Target, a RelE/ParE family toxin of a type II toxin-antitoxin system: MRVFKTKWFTKAAKSHAIKDSELCQAIEAVTQGKADDLGGGVYKKRLNQNRDRAIILAKGGVNWFYTFLYAKQDMANIDDRELAGFRELAKHYANLADEKITALIKRKELVEICHDCKK

Starting binder, a nanobody: EVQLLESGGGEVQPGGSLRLSCAASGFDFEFYQMSWYRQAPGKQREWVSTITIDGNTKYAESVKGRFTISRDNAKNTLYLQMSSLRAEDTAVYYCARRAPSSTGGRFGWSVDVWGQGTLVTVKP

In silico complex, binder last:
């Protein structure tokens, strides 16, 4: 299992003071069904003592991408157009070849995390 | 540095055709929705067309059937094929990158980078 942050998420997580250790613990909870499954490989997970929400994209439980972070009070519900956009990203990420993922990491468009959590 | 550079504008007679290009650099083009906007003299900038990450297209009613948006991710280039041009199509055309955002507390694909524009003039 590999876990990534997009650069959009990385910037937001710094602003919200969310550490990678919390992101890594959250993925285990998501795999156990402790997240909102929005369909199409899109998940919503509570973070930061329920202050924040993360949008997580997954392909068959193998690759997990943290893509969007927002404060609970800023967004009550995801509408159909927003959800369609997230599902489109999930489909695109599901089709990435390993060499493309490596290139995105080199360009800092993705950051791989949770290396040490896989002991 | 992130850049969008439009080209292909010029003068054309009514009924004519032009192809606009937008060269993107400094980012991974395939991860963004892309749009064309235009601004006629004395008017507000208006949306023309959007192409999604998966290549789905949407058009303003005023250009449907006449304009075709496309993208070539291998060349990091956005295109607008314009045909059956009319006097009201005269404007500066802008390439725009759309990124995930929470502007106003809502997720959306919001423009975060604008090109400098290319002028299209339709003359009698």
């Amino acid at each position: 299992m590999r876990v990534f942050k997009t650069k959009w998420f990385t910037k937001a997580a710094k602003s919200h003071a969310i550490k990678d250790s919390e992101l890594c613990q959250a993925i285990e909870a998501v795999t156990q069904g402790k997240a909102d499954d929005l369909g199409g490989g899109v998940y919503k997970k509570r973070l930061n003592q329920n202050r924040d929400r993360a949008i997580i994209l997954a392909k068959g439980g193998v690759n997990w991408f943290y893509t969007f972070l927002y404060a609970k009070q800023d967004m009550a519900n995801i509408d159909d157009r927003e959800l369609a956009g997230f599902r489109e990203l999930a489909k695109h990420y599901a089709n990435l070849a390993d060499e493309k993922i490596t290139a995105l990491i080199k360009r800092k468009e993705l950051v791989e995390i949770c290396h040490d959590c896989k002991k | 540095e992130v850049q969008l550079l439009e080209s292909g504008g010029g003068e054309v007679q009514p009924g004519g055709s032009l192809r606009l290009s937008c060269a993107a650099s400094g980012f991974d083009f395939e991860f963004y929705q892309m749009s064309w906007y235009r601004q006629a003299p004395g008017k507000q900038r208006e949306w023309v067309s959007t192409i999604t990450i998966d290549g789905n297209t949407k058009y303003a009613e005023s250009v449907k059937g006449r304009f075709t948006i496309s993208r070539d991710n291998a060349k990091n280039t956005l295109y607008l094929q314009m045909s059956s041009l009319r006097a009201e199509d005269t404007a500066v055309y802008y390439c725009a990158r759309r990124a995930p955002s929470s502007t106003g507390g809502r997720f959306g694909w919001s423009v975060d980078v604008w090109g400098q524009g290319t002028l299209v003039t339709v003359k009698p």

The site lay mainly along the target's helical stretch from Glu82 to Tyr93, with Trp8, Phe68 and Leu104 nearby. The nanobody's CDR1 loop sat by target His92, Tyr93 and Leu104, CDR2 by Glu88 and Lys91, and CDR3 by Phe68 and Phe86. Numbering is sequential along each chain and follows no antibody scheme. All structures and outcomes here were computed, and none was measured in an experiment.

The first variant, Asn56Lys in CDR2, left predicted affinity about the same. Asn56 only grazed target Glu88, and so did the lysine. An opposite charge nearby apparently offered little without a salt bridge, and the starting design remained the parent sequence.

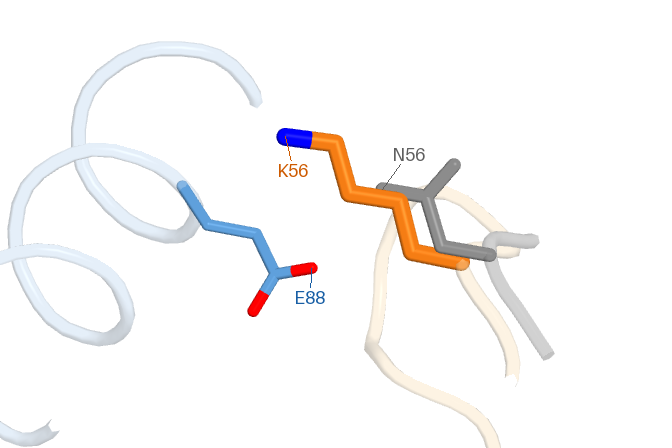
Asn56Lys beside target Glu88, with the old side chain in gray, the new one in orange and the target in blue. Dashes in these pictures mark polar contacts in a single prediction; some don't hold up in repeat predictions, and the text doesn't count them.

Ile53Lys, also in CDR2, was predicted to weaken binding greatly. Ile53 had rested against target Leu89 and His92, whereas the variant could not be placed reliably on the target. A charged group probably suited this largely nonpolar spot poorly, and isoleucine stayed.

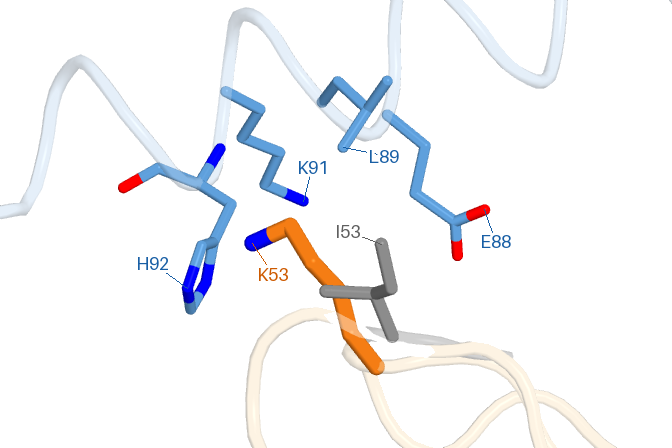
Ile53Lys laid onto the earlier design's pose, with target Glu88, Leu89, Lys91 and His92.

With Thr52Arg in CDR2, predicted binding was essentially unchanged. Threonine's hydrogen bond to target Glu88 gave way to simple packing, while new hydrogen bonds joined the binder's Ile53 backbone to Glu88 and binder Glu30 to target His92. These changes may have offset one another, and the mutation was not kept.

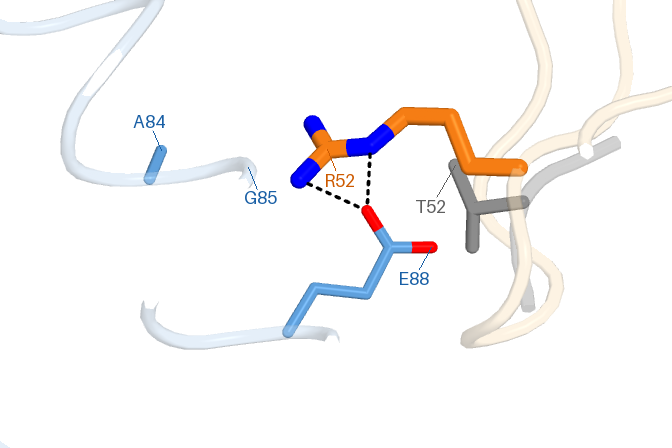
Thr52Arg with target Ala84, Gly85 and Glu88.

Thr52Ala made no appreciable difference to predicted affinity and was also set aside. Alanine lost the hydrogen bond and scarcely reached target Glu88, although the binder's Ile53 backbone again bonded to that residue. The threonine hydroxyl seemed dispensable in this background.

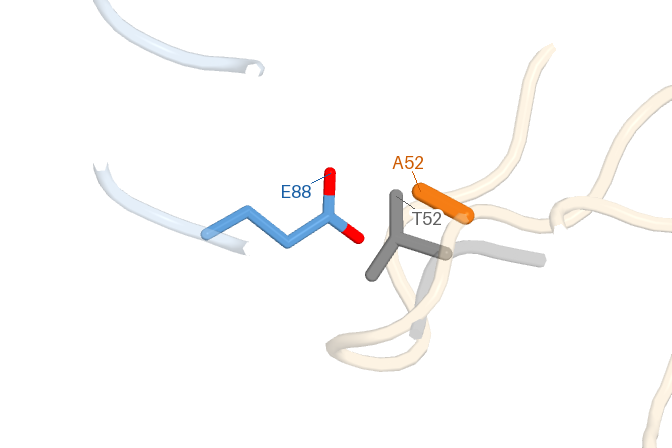
Thr52Ala next to target Glu88.

Pairing Glu30Gln in CDR1 with Thr52His gave a predicted loss, and neither was retained. Binder Glu30 had packed against target His92 and formed a salt bridge with Lys100, which neutral glutamine cannot make. Since position 52 had tolerated both arginine and alanine, the missing charge was a plausible cause, but the variant had no dependable pose and the mutations were not separated.

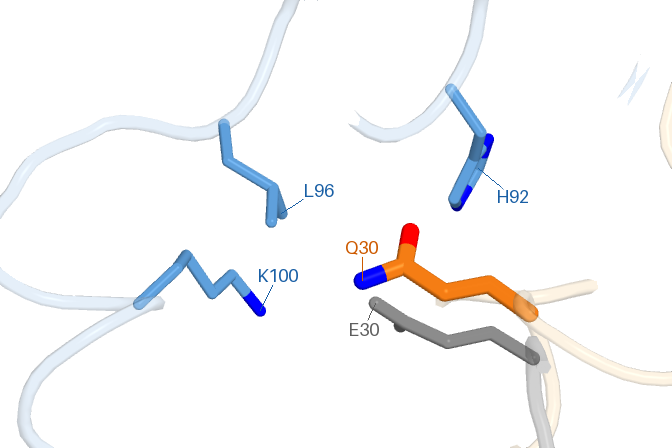
Glu30Gln with target His92, Leu96 and Lys100.

Asp28Ser in CDR1 and Asp54Leu in CDR2 were together predicted to strengthen binding greatly, and this variant became the parent sequence. Asp54 had formed a salt bridge with target Lys91 but sat close to the like charge of Glu88. Leucine packed against both, and the binder backbone at positions 53 and 54 hydrogen-bonded to Glu88. Long charged side chains have hydrocarbon stems, which a leucine can cover without charge repulsion. Ser28 gave up contact with target Leu104 and a salt bridge to Arg107, and lay against Glu109 without aspartate's negative charge. Either mutation could have contributed.

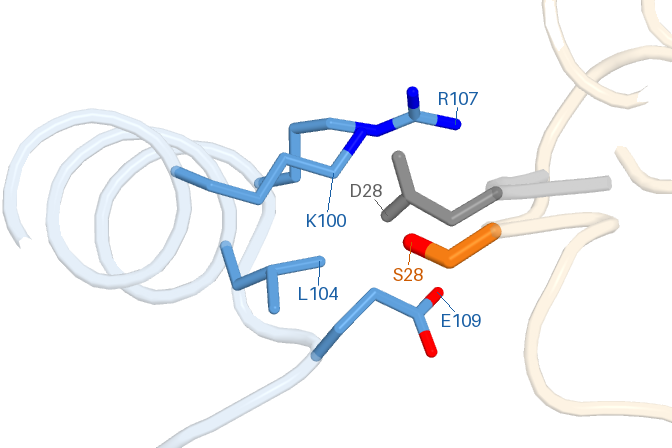
Asp28Ser among target Lys100, Leu104, Arg107 and Glu109.

When Pro100Arg and Phe107Arg were introduced into CDR3, predicted affinity fell sharply. Both original residues had packed against target Phe68 and Phe86, with the proline also reaching Trp8 and the phenylalanine Glu82. No reliable pose emerged, probably because two bulky cations were a poor match for this aromatic patch. The parent sequence stood.

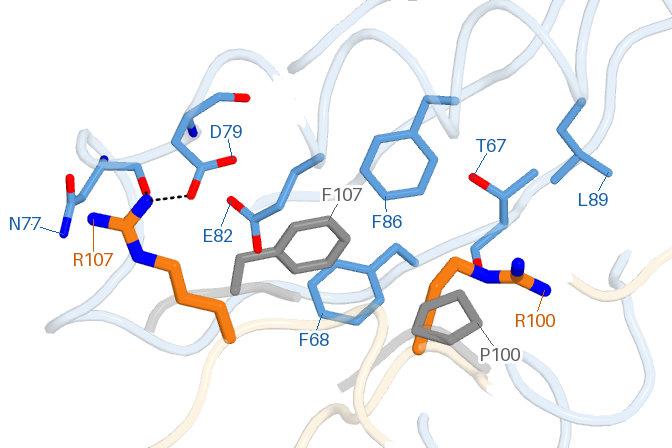
Pro100Arg and Phe107Arg near target Phe68, Glu82, Phe86 and Leu89.

A variant with Gly26Tyr in CDR1 and Trp109Ser in CDR3 was predicted to bind more weakly and was dropped. Position 26 made no lasting target contact in either form. Trp109 had lain against target Gly85, while serine made no stable contact, and binder Pro100 also lost touch with target Phe86. Glycine leaves room on a helix for a broad ring, so removing the tryptophan was the likelier cause, though it was not tested alone.

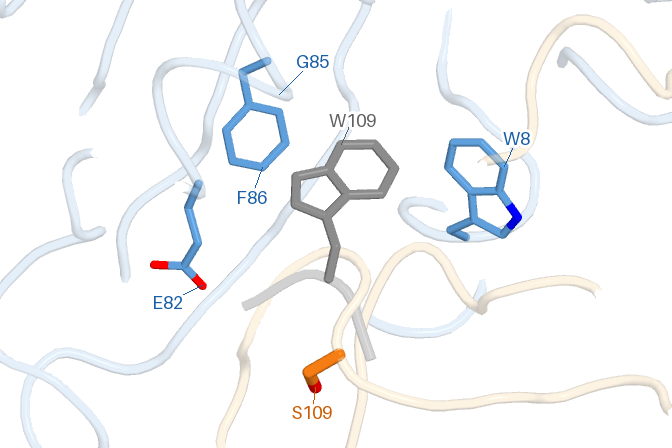
Trp109Ser with target Trp8, Glu82, Gly85 and Phe86.

Ile53Leu with Leu54Ser was predicted to weaken binding and was not carried forward. Leu53 still touched target His92 but lost Leu89 and the backbone hydrogen bond to Glu88. Ser54 added a side-chain hydrogen bond to Glu88 but no longer reached Lys91. Hydrogen bonds from binder Tyr32 to target Trp8 and from binder Asn56 to Glu88 also disappeared. The new polar contacts apparently did not make up for these losses.

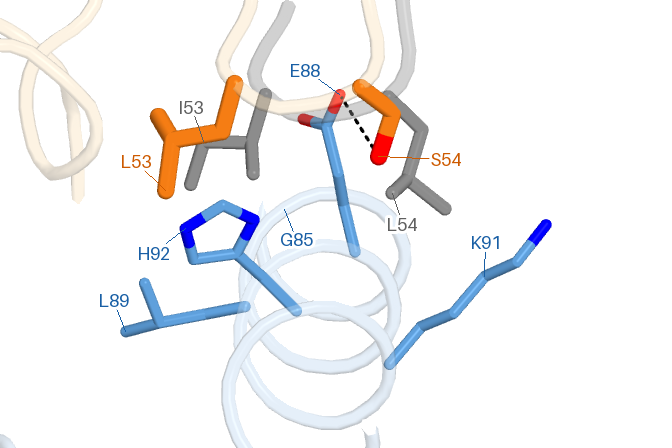
Ile53Leu and Leu54Ser facing target Glu88, Leu89, Lys91 and His92.

Ser28Asp, a return to the starting residue, combined with Ser110Thr in CDR3 to give a predicted gain, and both entered the parent sequence. Asp28 recovered the salt bridge to target Arg107 and the packing against Leu104, despite the nearby negative charge of Glu109. Neither serine nor threonine at binder position 110 steadily touched the target, though an indirect effect on the loop remained possible. The result suggested, without proving, that Asp54Leu had driven the earlier improvement.

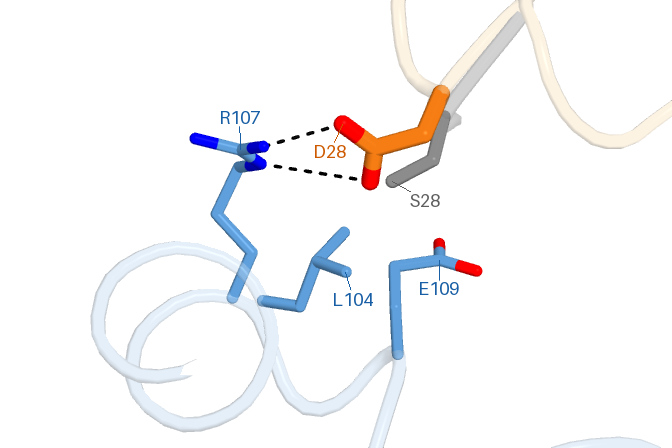
Ser28Asp with target Leu104, Arg107 and Glu109.

Phe31Trp in CDR1 produced a large predicted loss and was discarded. Phe31 had nestled among target His92, Tyr93, Leu96 and Leu104. Tryptophan kept Tyr93 and Leu104 and reached target Leu110, but left the others. Binder Glu30 and Tyr32 also lost their hydrogen bonds to target His92 and Trp8, respectively, suggesting that the larger ring displaced its neighbors.

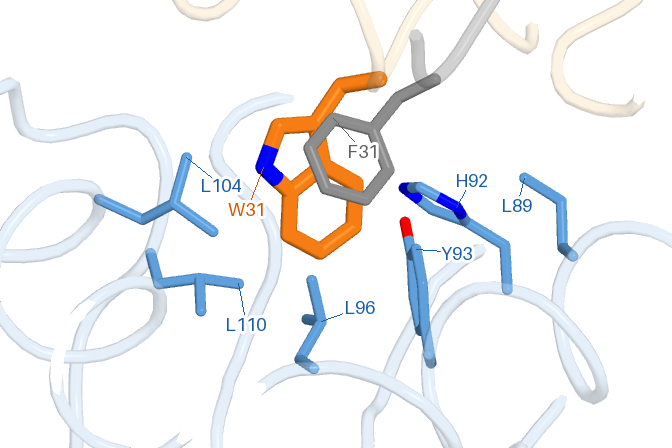
Phe31Trp among target His92, Tyr93, Leu96, Leu104 and Leu110.

With Phe31Ile at the same position, predicted affinity rose, and the variant became the parent sequence. Isoleucine held on to target Tyr93 and exchanged the ring's other partners for Trp8 and Leu89. A compact, branched side chain may have fitted this hydrophobic surface better. The contacts did not fully explain the gain, since binder Asp28 lost its salt bridge to target Arg107 and binder Glu30 its hydrogen bond to His92.

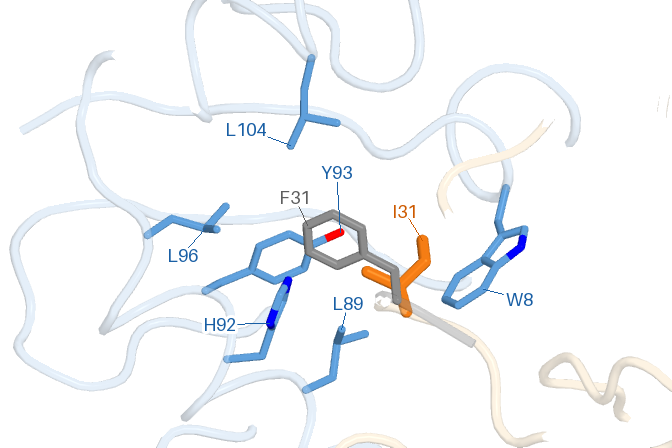
Phe31Ile among target Trp8, Leu89, His92, Tyr93, Leu96 and Leu104.

The CDR3 variant carrying Ser102Glu and Arg106Asn was predicted to bind more weakly and was not kept. Ser102 had fitted against target Phe68 and Met75, whereas glutamate only brushed Phe68 and Asp74. Asn106 removed a positive charge near target Arg81 but made no steady contact. Poorer packing at position 102 may have outweighed any relief from repulsion, although the two effects could not be separated.

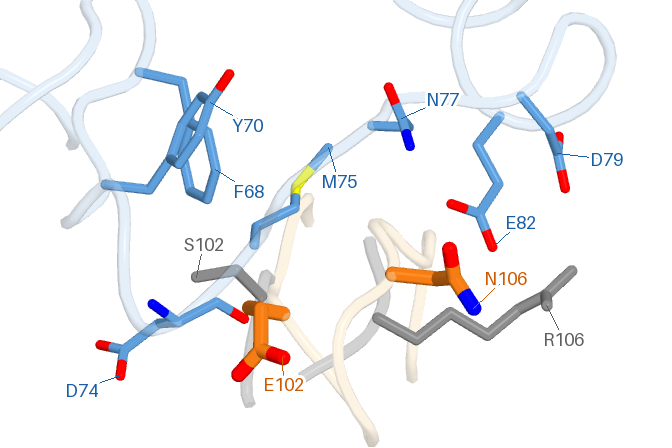
Ser102Glu and Arg106Asn near target Phe68, Asp74, Met75, Asp79 and Glu82.

Tyr32Phe in CDR1 together with Thr52Gly lowered predicted affinity steeply, leaving the parent sequence unchanged. Tyr32 had both packed against target Trp8 and hydrogen-bonded to it, and phenylalanine did neither. Gly52 lost the hydrogen bond to target Glu88, and binder Ile31 came away from target Trp8 and Tyr93. The earlier tolerance of alanine at position 52 pointed toward the tyrosine hydroxyl as an anchor, but glycine could also have loosened CDR2.

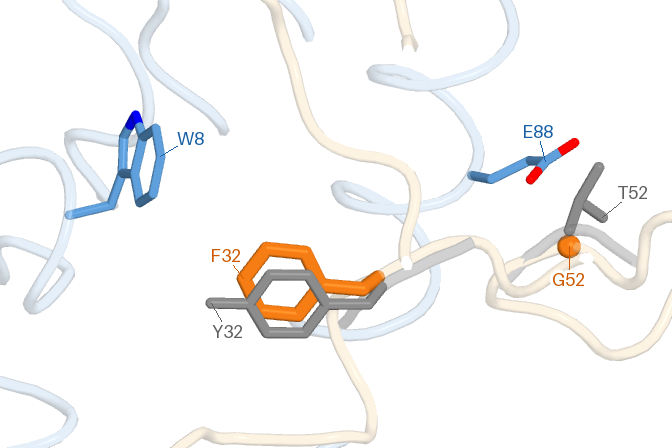
Tyr32Phe and Thr52Gly with target Trp8 and Glu88.

Combining Ile53Val and Asn56Asp was predicted to weaken binding severely, and the pair was rejected. Valine preserved the contacts with target Glu88 and Leu89 and added His92. Asn56, which in this parent sequence hydrogen-bonded to Glu88, became a negative charge beside it. Repulsion between the carboxylates was the simplest explanation, though a cost from the smaller valine was not excluded.

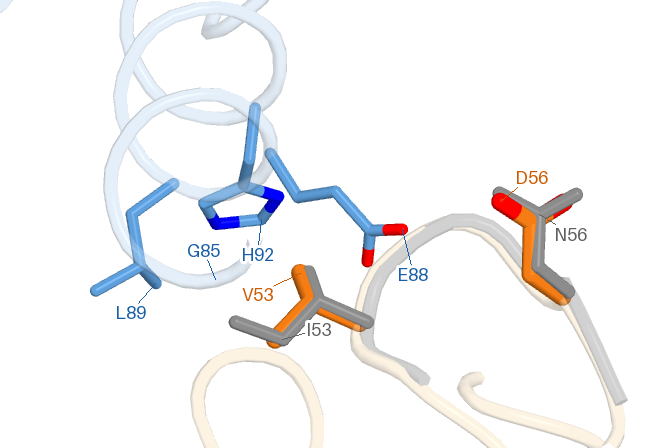
Ile53Val and Asn56Asp with target Gly85, Glu88, Leu89 and His92.

The single mutation Leu54Ile brought a large predicted loss, so leucine stayed. Isoleucine still touched target Glu88 but no longer Lys91, and the backbone hydrogen bonds from binder positions 53 and 54 to Glu88 were gone. Some CDR3 packing was lost too, and new hydrogen bonds elsewhere did not compensate. Isoleucine branches closer to the backbone than leucine, which may have kept the loop from settling onto the helix.

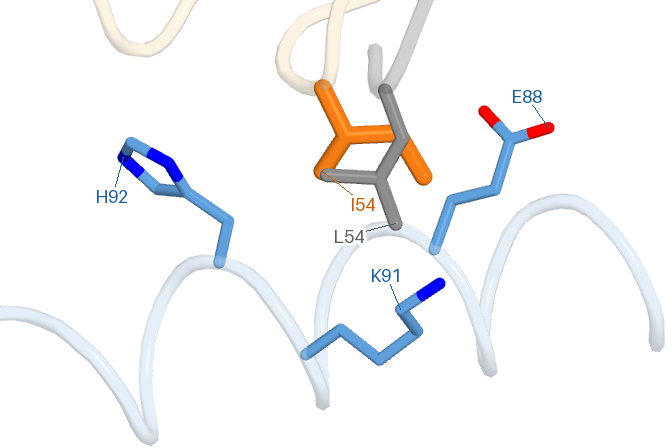
Leu54Ile beside target Glu88, Lys91 and His92.

The variant with Ile53Tyr and Leu54Lys was predicted to bind far more weakly and was not adopted. Tyr53 contacted target Gly85 and Glu88 in place of Leu89, and Lys54 lay against Glu88 without forming a salt bridge. Binder positions 52, 53, 54 and 56 all lost their hydrogen bonds to Glu88, suggesting that the pair disturbed the fit of the whole loop.

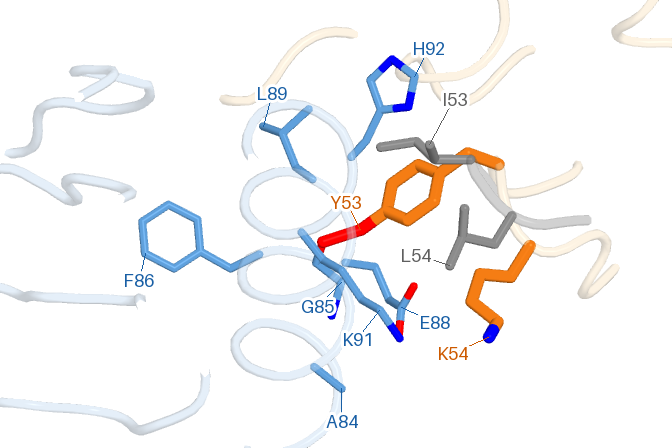
Ile53Tyr and Leu54Lys with target Gly85, Glu88, Leu89, Lys91 and His92.

The best design differed from the start by Phe31Ile, Asp54Leu and Ser110Thr. It had a confidently modelled interface and was predicted to bind much more tightly than the starting nanobody.

Final sequence: EVQLLESGGGEVQPGGSLRLSCAASGFDFEIYQMSWYRQAPGKQREWVSTITILGNTKYAESVKGRFTISRDNAKNTLYLQMSSLRAEDTAVYYCARRAPSSTGGRFGWTVDVWGQGTLVTVKP

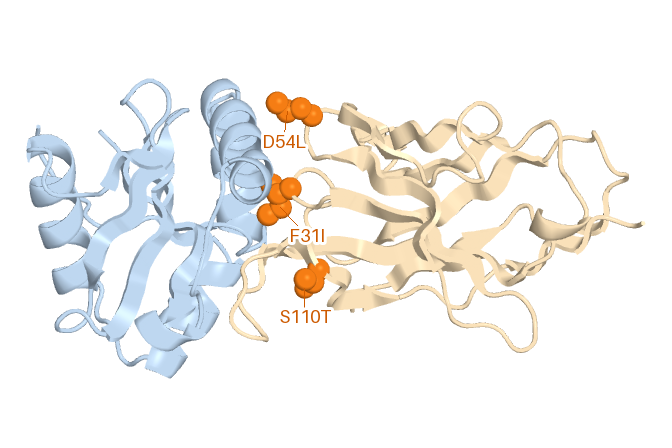
The final complex, with the target in pale blue, the binder in pale orange and the side chains that differ from the start as orange spheres.

Overall, the predictions favored closely fitted nonpolar side chains supported by neutral hydrogen-bonding groups. In CDR2, that meant Ile53 against target Leu89 and Leu54 across target Glu88 and Lys91, with the loop's backbone and Asn56 bonding to Glu88. Binder position 52 was more permissive, at least in the starting design. In CDR1, they favored a compact hydrophobic residue at position 31 and a tyrosine at 32 for target Trp8. Acidic residues at binder positions 28 and 30, near target Arg107 and Lys100, also appeared useful. In CDR3, they favored keeping Pro100, Phe107 and Trp109 over the target's aromatic patch of Trp8, Phe68 and Phe86, with a small residue at binder position 102. The support for positions 28, 30 and 32 and for CDR3 came from paired mutations and was less certain.

The predictions argued against charged residues at the binder's hydrophobic contacts, acidic residues beside target Glu88, a larger ring at binder position 31 and isoleucine at 54. Positive charges placed near Glu88 brought no predicted gain, so side-chain shape and backbone hydrogen bonding seemed to matter more there than an opposite charge.